Reworking a minibinder against the bacterial S23 ribosomal protein

The target, S23: MENQERTTSFFRFEDLRVYGKATDYAAWLCTALREARNEAERQLTGRFCHSACDIGIVIAEGSARNKTQFQHHLKNAKTSIRECMAYTEVAHKIGALTAESRERSRELLMELTRMIGALIISLQRTNPRPAENDADLDDPLDSIETNF

The starting binder, a helical protein of 93 residues: MDLEELMEEHLEAFKPLAEEVLEDEELAEKIGDAESRAEYVTELAMEAFEDLLVWLVNKGEITEEEAEEFLEENEETFAERFERILEYIEENR

The predicted pose of the binder on its target:
Amino acid sequence: MENQERTTSFFRFEDLRVYGKATDYAAWLCTALREARNEAERQLTGRFCHSACDIGIVIAEGSARNKTQFQHHLKNAKTSIRECMAYTEVAHKIGALTAESRERSRELLMELTRMIGALIISLQRTNPRPAENDADLDDPLDSIETNF
Amino acid sequence: MDLEELMEEHLEAFKPLAEEVLEDEELAEKIGDAESRAEYVTELAMEAFEDLLVWLVNKGEITEEEAEEFLEENEETFAERFERILEYIEENR
């Protein structure tokens, strides 16, 4: 295989654009939060940063699994996004995010939600018809939901 | 795997999301005119398709060379076909 630059990563999830966008959000958010003024704020903003990082972590974990499991993990990433939406509002109300940063956080999270939703839809349409199923059918919940 | 068929299926599956994004009044106020919204949706559809291909490479369904060659050969076609989907959406609003 010819390796020019980023066409082959040892950790293949690093080649996914959605993973990169998720980690970019988390990195931006953690620098956008104002330095905490007390322990309560520090714990809140720490949990917020944790939820932001979880978006990419869940995507990375799911990408290594079969189609059904990947779709499930993508739905879980949307759960982390909804948590970040709630934290964005709280962080703004307590003065840890500016109004501009609140709007930016919301925009990035909406973009992530749309891209994840599009990927879930596209995965539903794949027609793999594999000859073997060596670990790609372990989830008892086979239904797939999109929440836009 | 027939990547042209996969691309067509992706474009068709993306129509409801494209409608939802194009009709989003809050997004329309931030992005601006219809051309800019169409570009936003097109980029979103392309990025999602690229990630689908990356994932298929990761699962061994296609090779990296197959995915890269397909994208290079079909990027303009993808945009042209998606533009027709957006025109259809506008005509049926």

The site includes a target helix running through R114, A118 and S122, an N-terminal stretch around R12 to V18, and a patch from S63 to F70. The binder meets it mainly with its first and third helices. All structures and binding outcomes here are computed predictions, with no experimental measurements behind them. Every replacement is in the binder, and each variant is built on and compared with the best design so far, initially the starting one.

Problem: A13 touches target I121, E26 lies near the like-charged target E103, and E47 forms a salt bridge with target K21. Do A13Y, E26L and E47M do anything to predicted binding?

Solution: Yes, they weaken it. Y13 still touches target I121, L26 reaches target M110, and M47 lies against target R17, K21 and M115. A salt bridge is gone, but so are two like-charge pairings, leaving the cause unclear.

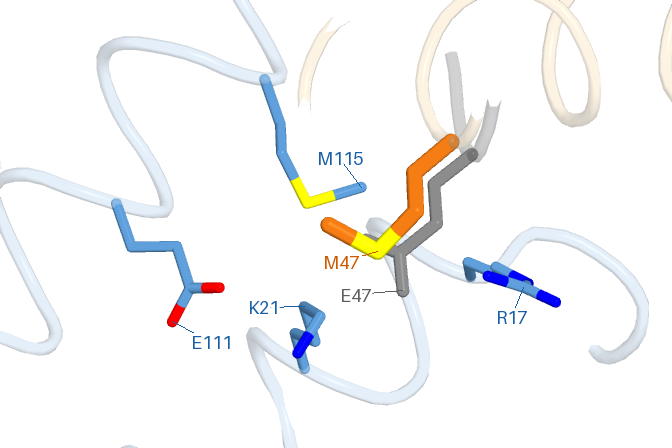
E47M near target R17, K21, E111 and M115, with the old side chain gray, the new one orange and target residues blue. Each close-up shows one of several predicted models, with close polar atoms joined by dashes; the text counts only contacts that most of the models share.

Problem: L44 rests on target R114 and M115, while D51 hydrogen-bonds to the backbone of target R17 and V18. Is the L44F, D51E variant predicted to bind more strongly?

Solution: No, it appears to bind more weakly. E51 keeps the backbone bonds, F44 trades target M115 for A118, and binder E47 loses its salt bridge. The bulkier side chains may fit less comfortably.

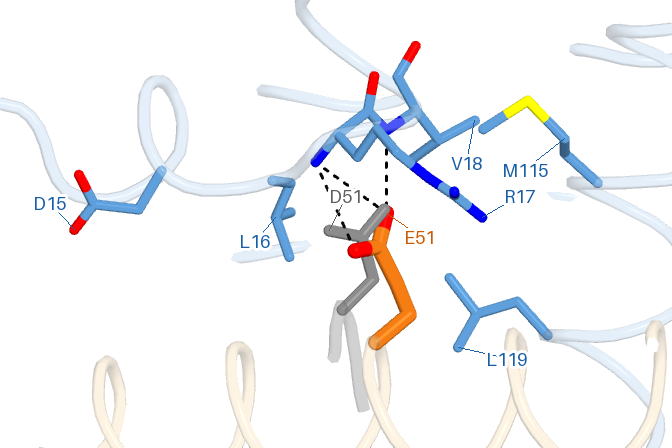
D51E beside target L16, R17, V18 and L119.

Problem: L17 touches target A118 and F148, and E26 sits near target E103. Do L17V and E26D hurt predicted binding?

Solution: No, it is essentially unchanged, and the starting design stays. V17 touches target R114 instead, and D26 has no steady partner. Neither original side chain seems essential.

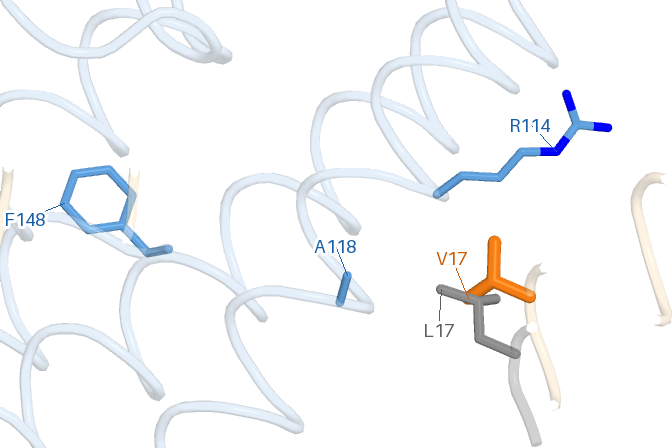
L17V with target R114, A118 and F148.

Problem: F14 covers target A118, E47 pairs with target K21, and D51 bonds to the target backbone. Is the combination F14W, E47D and D51N a predicted gain in affinity?

Solution: No, predicted affinity falls sharply. The variant has no reliable placement on the target, so its contacts cannot be read. A crowded tryptophan or the lost charge at binder position 51 could be responsible.

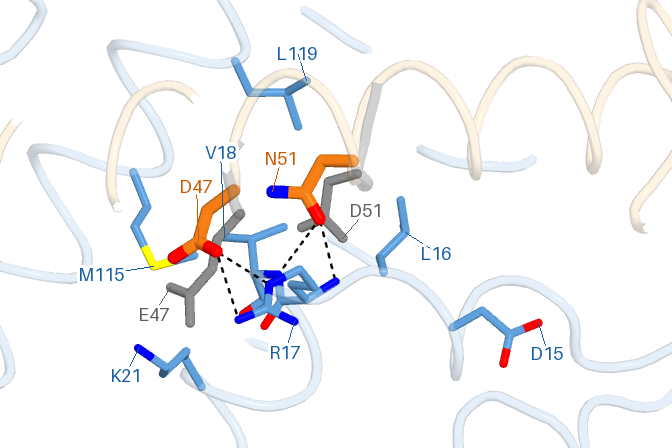
D51N and E47D near target R17, V18 and K21.

Problem: D51 holds the backbone of target R17 and V18, W55 spreads over target S63, N66, K67, F70 and L123, and V57 grazes target R12. Which way does predicted affinity move with D51I, W55S and V57W?

Solution: Far downward, again without a trustworthy binding position. Isoleucine's side chain cannot hydrogen-bond and serine covers little surface, so two anchors may be lost at once.

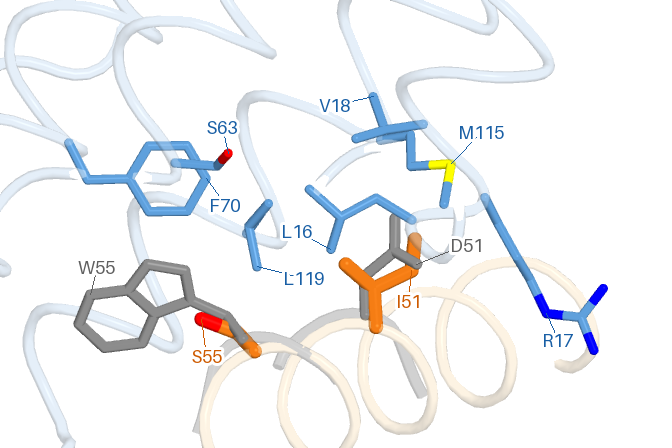
D51I and W55S, laid onto the earlier pose, near target R17, V18, S63 and F70.

Problem: W55 also hydrogen-bonds to the backbone of target S63, while V57 only brushes target R12. Would W55Q and V57W hurt the modelled grip?

Solution: Yes, considerably. Q55 keeps that bond but leaves target N66, K67 and L123. W57 gains contacts with target T8, R12 and D15, while binder N58 loses a backbone bond. Nonpolar coverage at position 55 may matter more than its hydrogen bond.

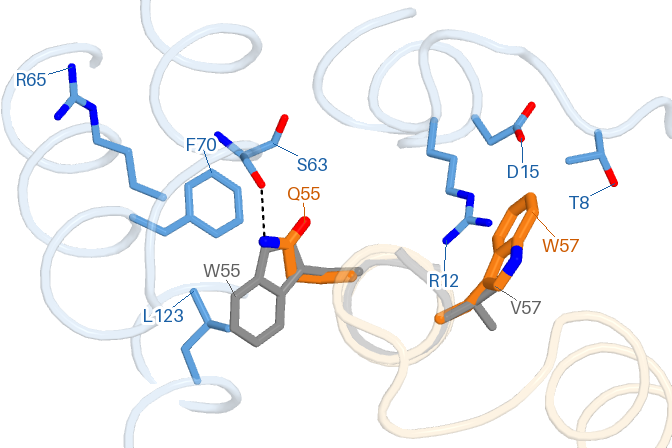
W55Q and V57W with target T8, R12, D15, S63 and F70.

Problem: D51 bonds to the target backbone, and E64 skims target T7 and T8. Do D51E and E64L change predicted binding?

Solution: Not really, so neither is kept. E51 preserves the bonds and L64 meets target R6. Glutamate seems tolerable, which casts suspicion on L44F in the earlier pairing, although E64L could be masking a cost.

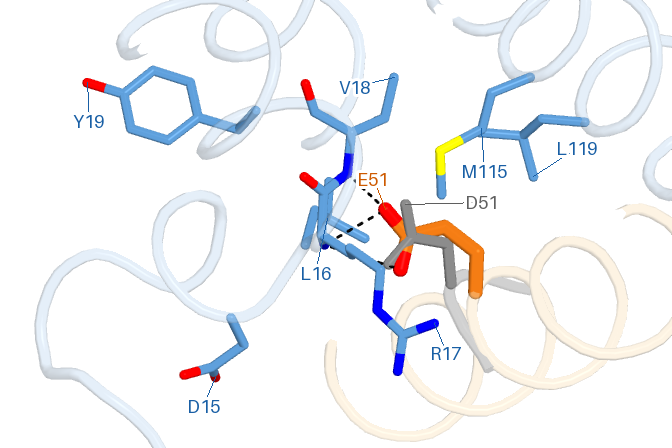
D51E among target L16, R17, V18 and L119.

Problem: Y40 hydrogen-bonds to target R114, L27 grazes that arginine, and V57 grazes target R12. Is the L27E, Y40V, V57Y variant predicted to bind more strongly?

Solution: No, it appears weaker. Y57 engages target R12, but V40 loses contact and E27 remains marginal. Salt bridges from binder D24 to target R114 and binder K30 to target E107 also vanish, suggesting that this network is easily disturbed.

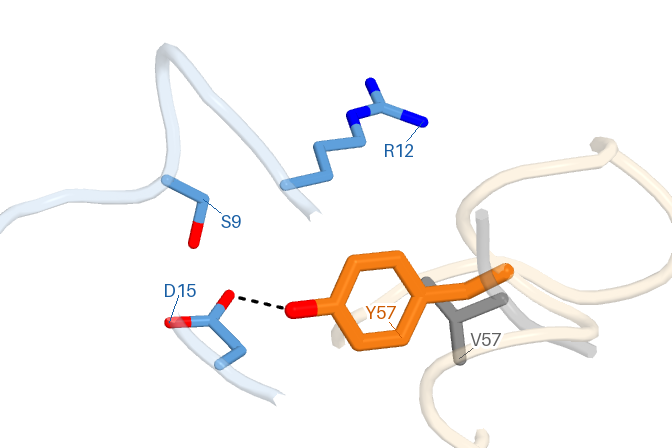
V57Y near target S9, R12 and D15.

Problem: L27 lies at the edge of target R114, and W55 covers the patch around target F70. Do L27Q and W55H hurt predicted binding?

Solution: Yes, badly. Q27 hydrogen-bonds to target R114, but the binder's D24 and K30 salt bridges disappear, and H55 touches only target F70. A small polar ring probably covers too little.

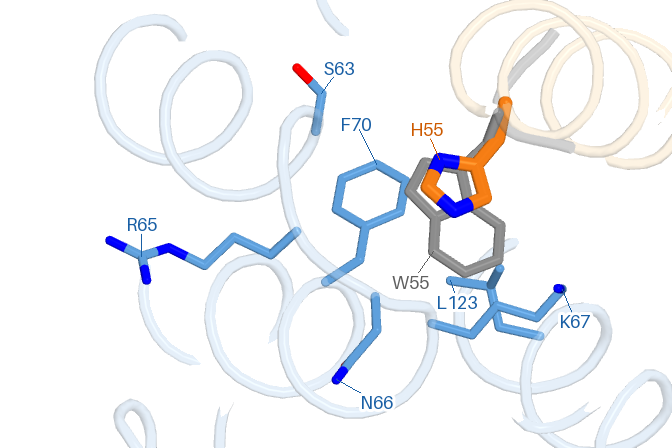
W55H with target S63, K67, F70 and L123.

Problem: E9 brushes target R125, E20 touches target F148, and V54 rests on target D15 and L16. Do E9V, E20K and V54L bring a predicted affinity gain?

Solution: No, it stays about level, and the starting design remains. V9 leans on target R125, K20 meets target E145, and L54 keeps the same partners. These swaps seem to add little.

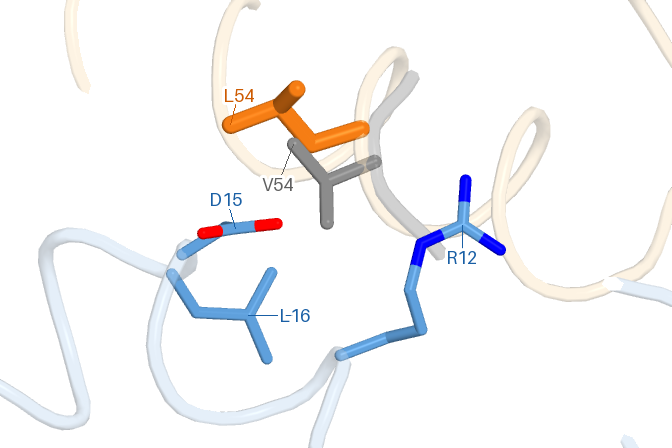
V54L beside target R12, D15 and L16.

Problem: L56 has no steady partner, N58 hydrogen-bonds to target R12, and K59 to the backbone of target A64 and R65. Which way does predicted affinity move with L56Y, N58R and K59Q?

Solution: Upward, and all three are carried forward. Y56 hydrogen-bonds to target T126, R58 lies along target R12 and F13 and bonds to S63, and Q59 keeps the bond to target R65. The longer reach at 56 and 58 plausibly helps, though the credit cannot be divided.

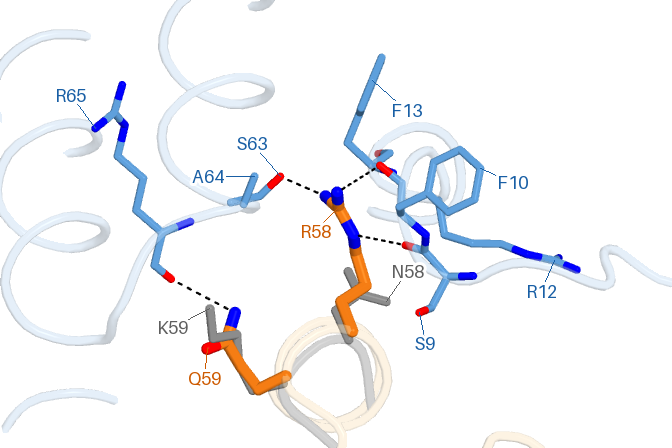
N58R and K59Q with target R12, F13, S63, A64 and R65.

Problem: L17 touches target A118, K30 pairs with target E107, and E47 now pairs with target R17 and K21. Would L17F, K30Q and E47L hurt the modelled grip?

Solution: No, they improve it, giving a new best design so far. F17 spreads over target R114, G117, A118, I121, I144 and T146. Q30 hydrogen-bonds to target R114, and L47 rests on target R17. The ring may fill space left by the target's small glycine and alanine, helping to offset the lost salt bridges and binder Y56's lost hydrogen bond.

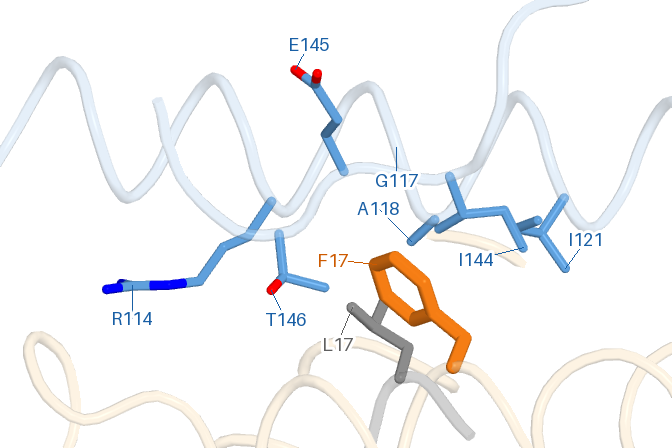
L17F with target R114, G117, A118 and I121.

Problem: E9 skims target R125 to N127, Y40 bonds to target R114, and L47 touches target R17. Do E9N, Y40K and L47P affect predicted binding?

Solution: Yes, they weaken it greatly. The binder shifts: N9 bonds to the backbone of target R125, K40 loses contact, and binder F17 leaves target G117, A118 and I121. Proline may distort the third helix, and lysine may be repelled by target R114.

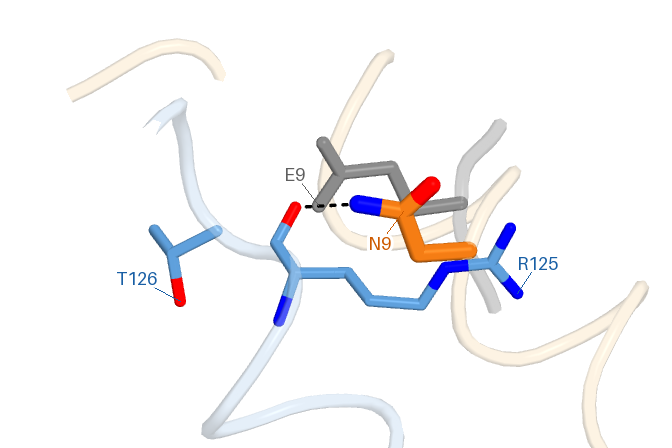
E9N near target R125 and T126, with the old binder laid onto the new pose.

Problem: E9 is peripheral, H10 hydrogen-bonds to target S122, and E50 pairs with target R17. Is the E9D, H10V, E50I variant predicted to bind more strongly?

Solution: No, it appears far weaker. The binder sits differently, and none of the new residues makes steady contact. The lost polar links may have helped set its orientation.

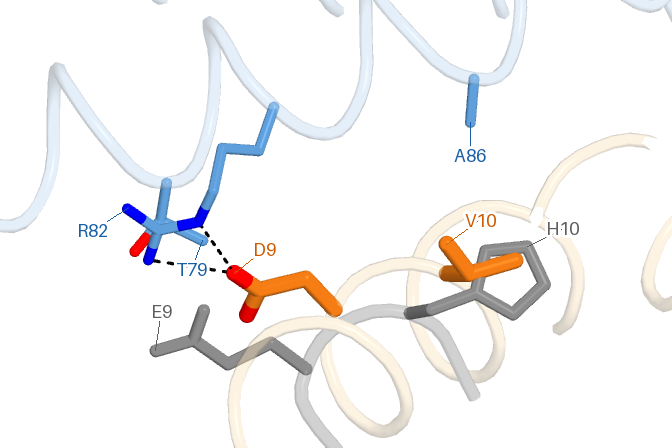
E9D and H10V with target T79, R82 and A86, the old binder laid onto the new pose.

Problem: W55 covers the target F70 patch and bonds to target S63, while E64 pairs with target R12 but lies near the like-charged target D15. Do W55F and E64G hurt predicted binding?

Solution: No, they help, and both are kept. F55 retains target K67, F70 and L123, while G64 grazes target F10 and F11. Binder R58 gains a bond to the backbone of target S63, and Y56 regains target T126. Unlike serine, glutamine or histidine, phenylalanine preserves a broad nonpolar face, though glycine may contribute too.

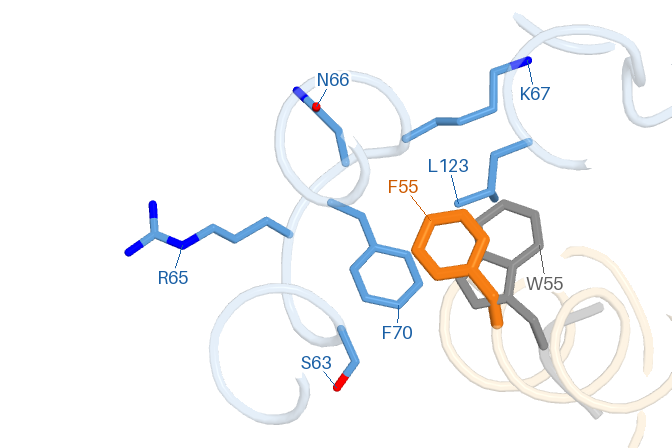
W55F with target S63, K67, F70 and L123.

Problem: D24 pairs with target R114, L47 touches target R17, and E50 pairs with target R6 and R17. Is the combination D24N, L47A and E50L a predicted gain in affinity?

Solution: No, it lowers predicted affinity. N24 and A47 hardly reach their arginines, and L50 merely leans on target R17. Removing two acids from a positively charged surface is the likely cost.

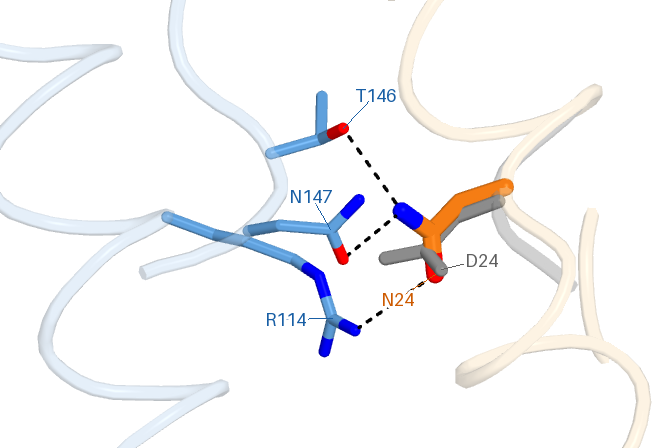
D24N near target R114, T146 and N147.

Problem: Q30 touches target E107, while Y56 bonds to target T126 and rests on P128. Which way does predicted affinity move with Q30K and Y56L?

Solution: Steeply downward. K30 forms salt bridges with target E103 and E107, but L56 loses contact, and binder M1 and E9 let go of the target's T126 to P128 loop. Tyrosine may secure that loop, though the two reversions are not separated.

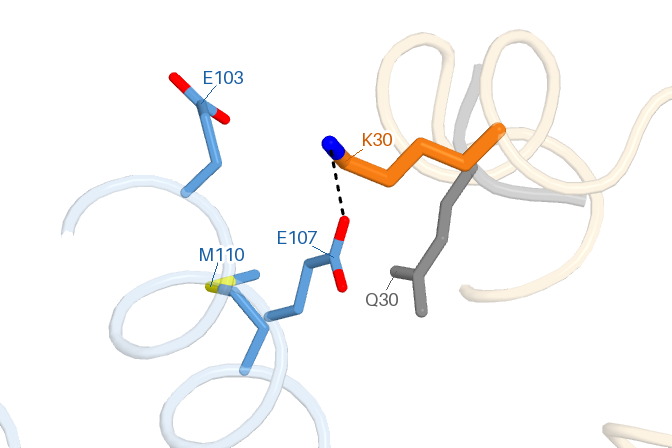
Q30K with target E103, E107 and M110.

The best design overall carries L17F, K30Q, E47L, W55F, L56Y, N58R, K59Q and E64G. It is predicted to bind far better than the start, with a confidently modelled interface.

Its sequence: MDLEELMEEHLEAFKPFAEEVLEDEELAEQIGDAESRAEYVTELAMLAFEDLLVFYVRQGEITGEEAEEFLEENEETFAERFERILEYIEENR

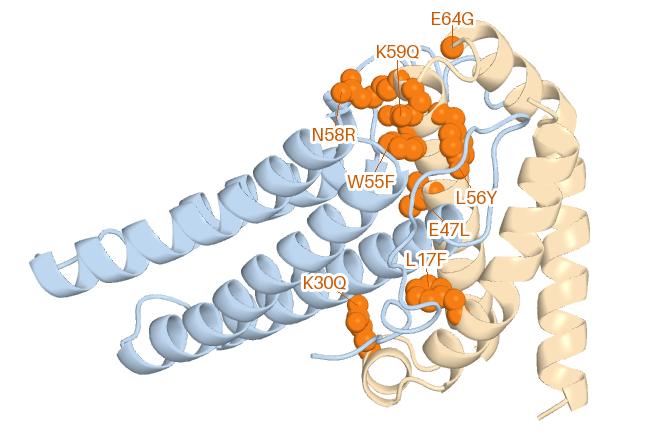
The final complex, with the target pale blue, the binder pale orange and the changed side chains as orange spheres.

The predictions favor nonpolar rings at binder positions 17, over target G117 and A118, and 55, against target K67, F70 and L123. They favor tyrosine at 56 for target T126 and a long arginine at 58 reaching target S63. Around these, they favor keeping an acid at 51 for the backbone of target R17 and V18, H10 for target S122, D24 and Y40 for target R114, and E50 for target R6 and R17.

They disfavor small or polar side chains at 55, proline within the third helix, and stripping the partners of target R114. Extra salt bridges alone do not guarantee better predicted binding. Because replacements always come in groups, each single-position preference remains an inference.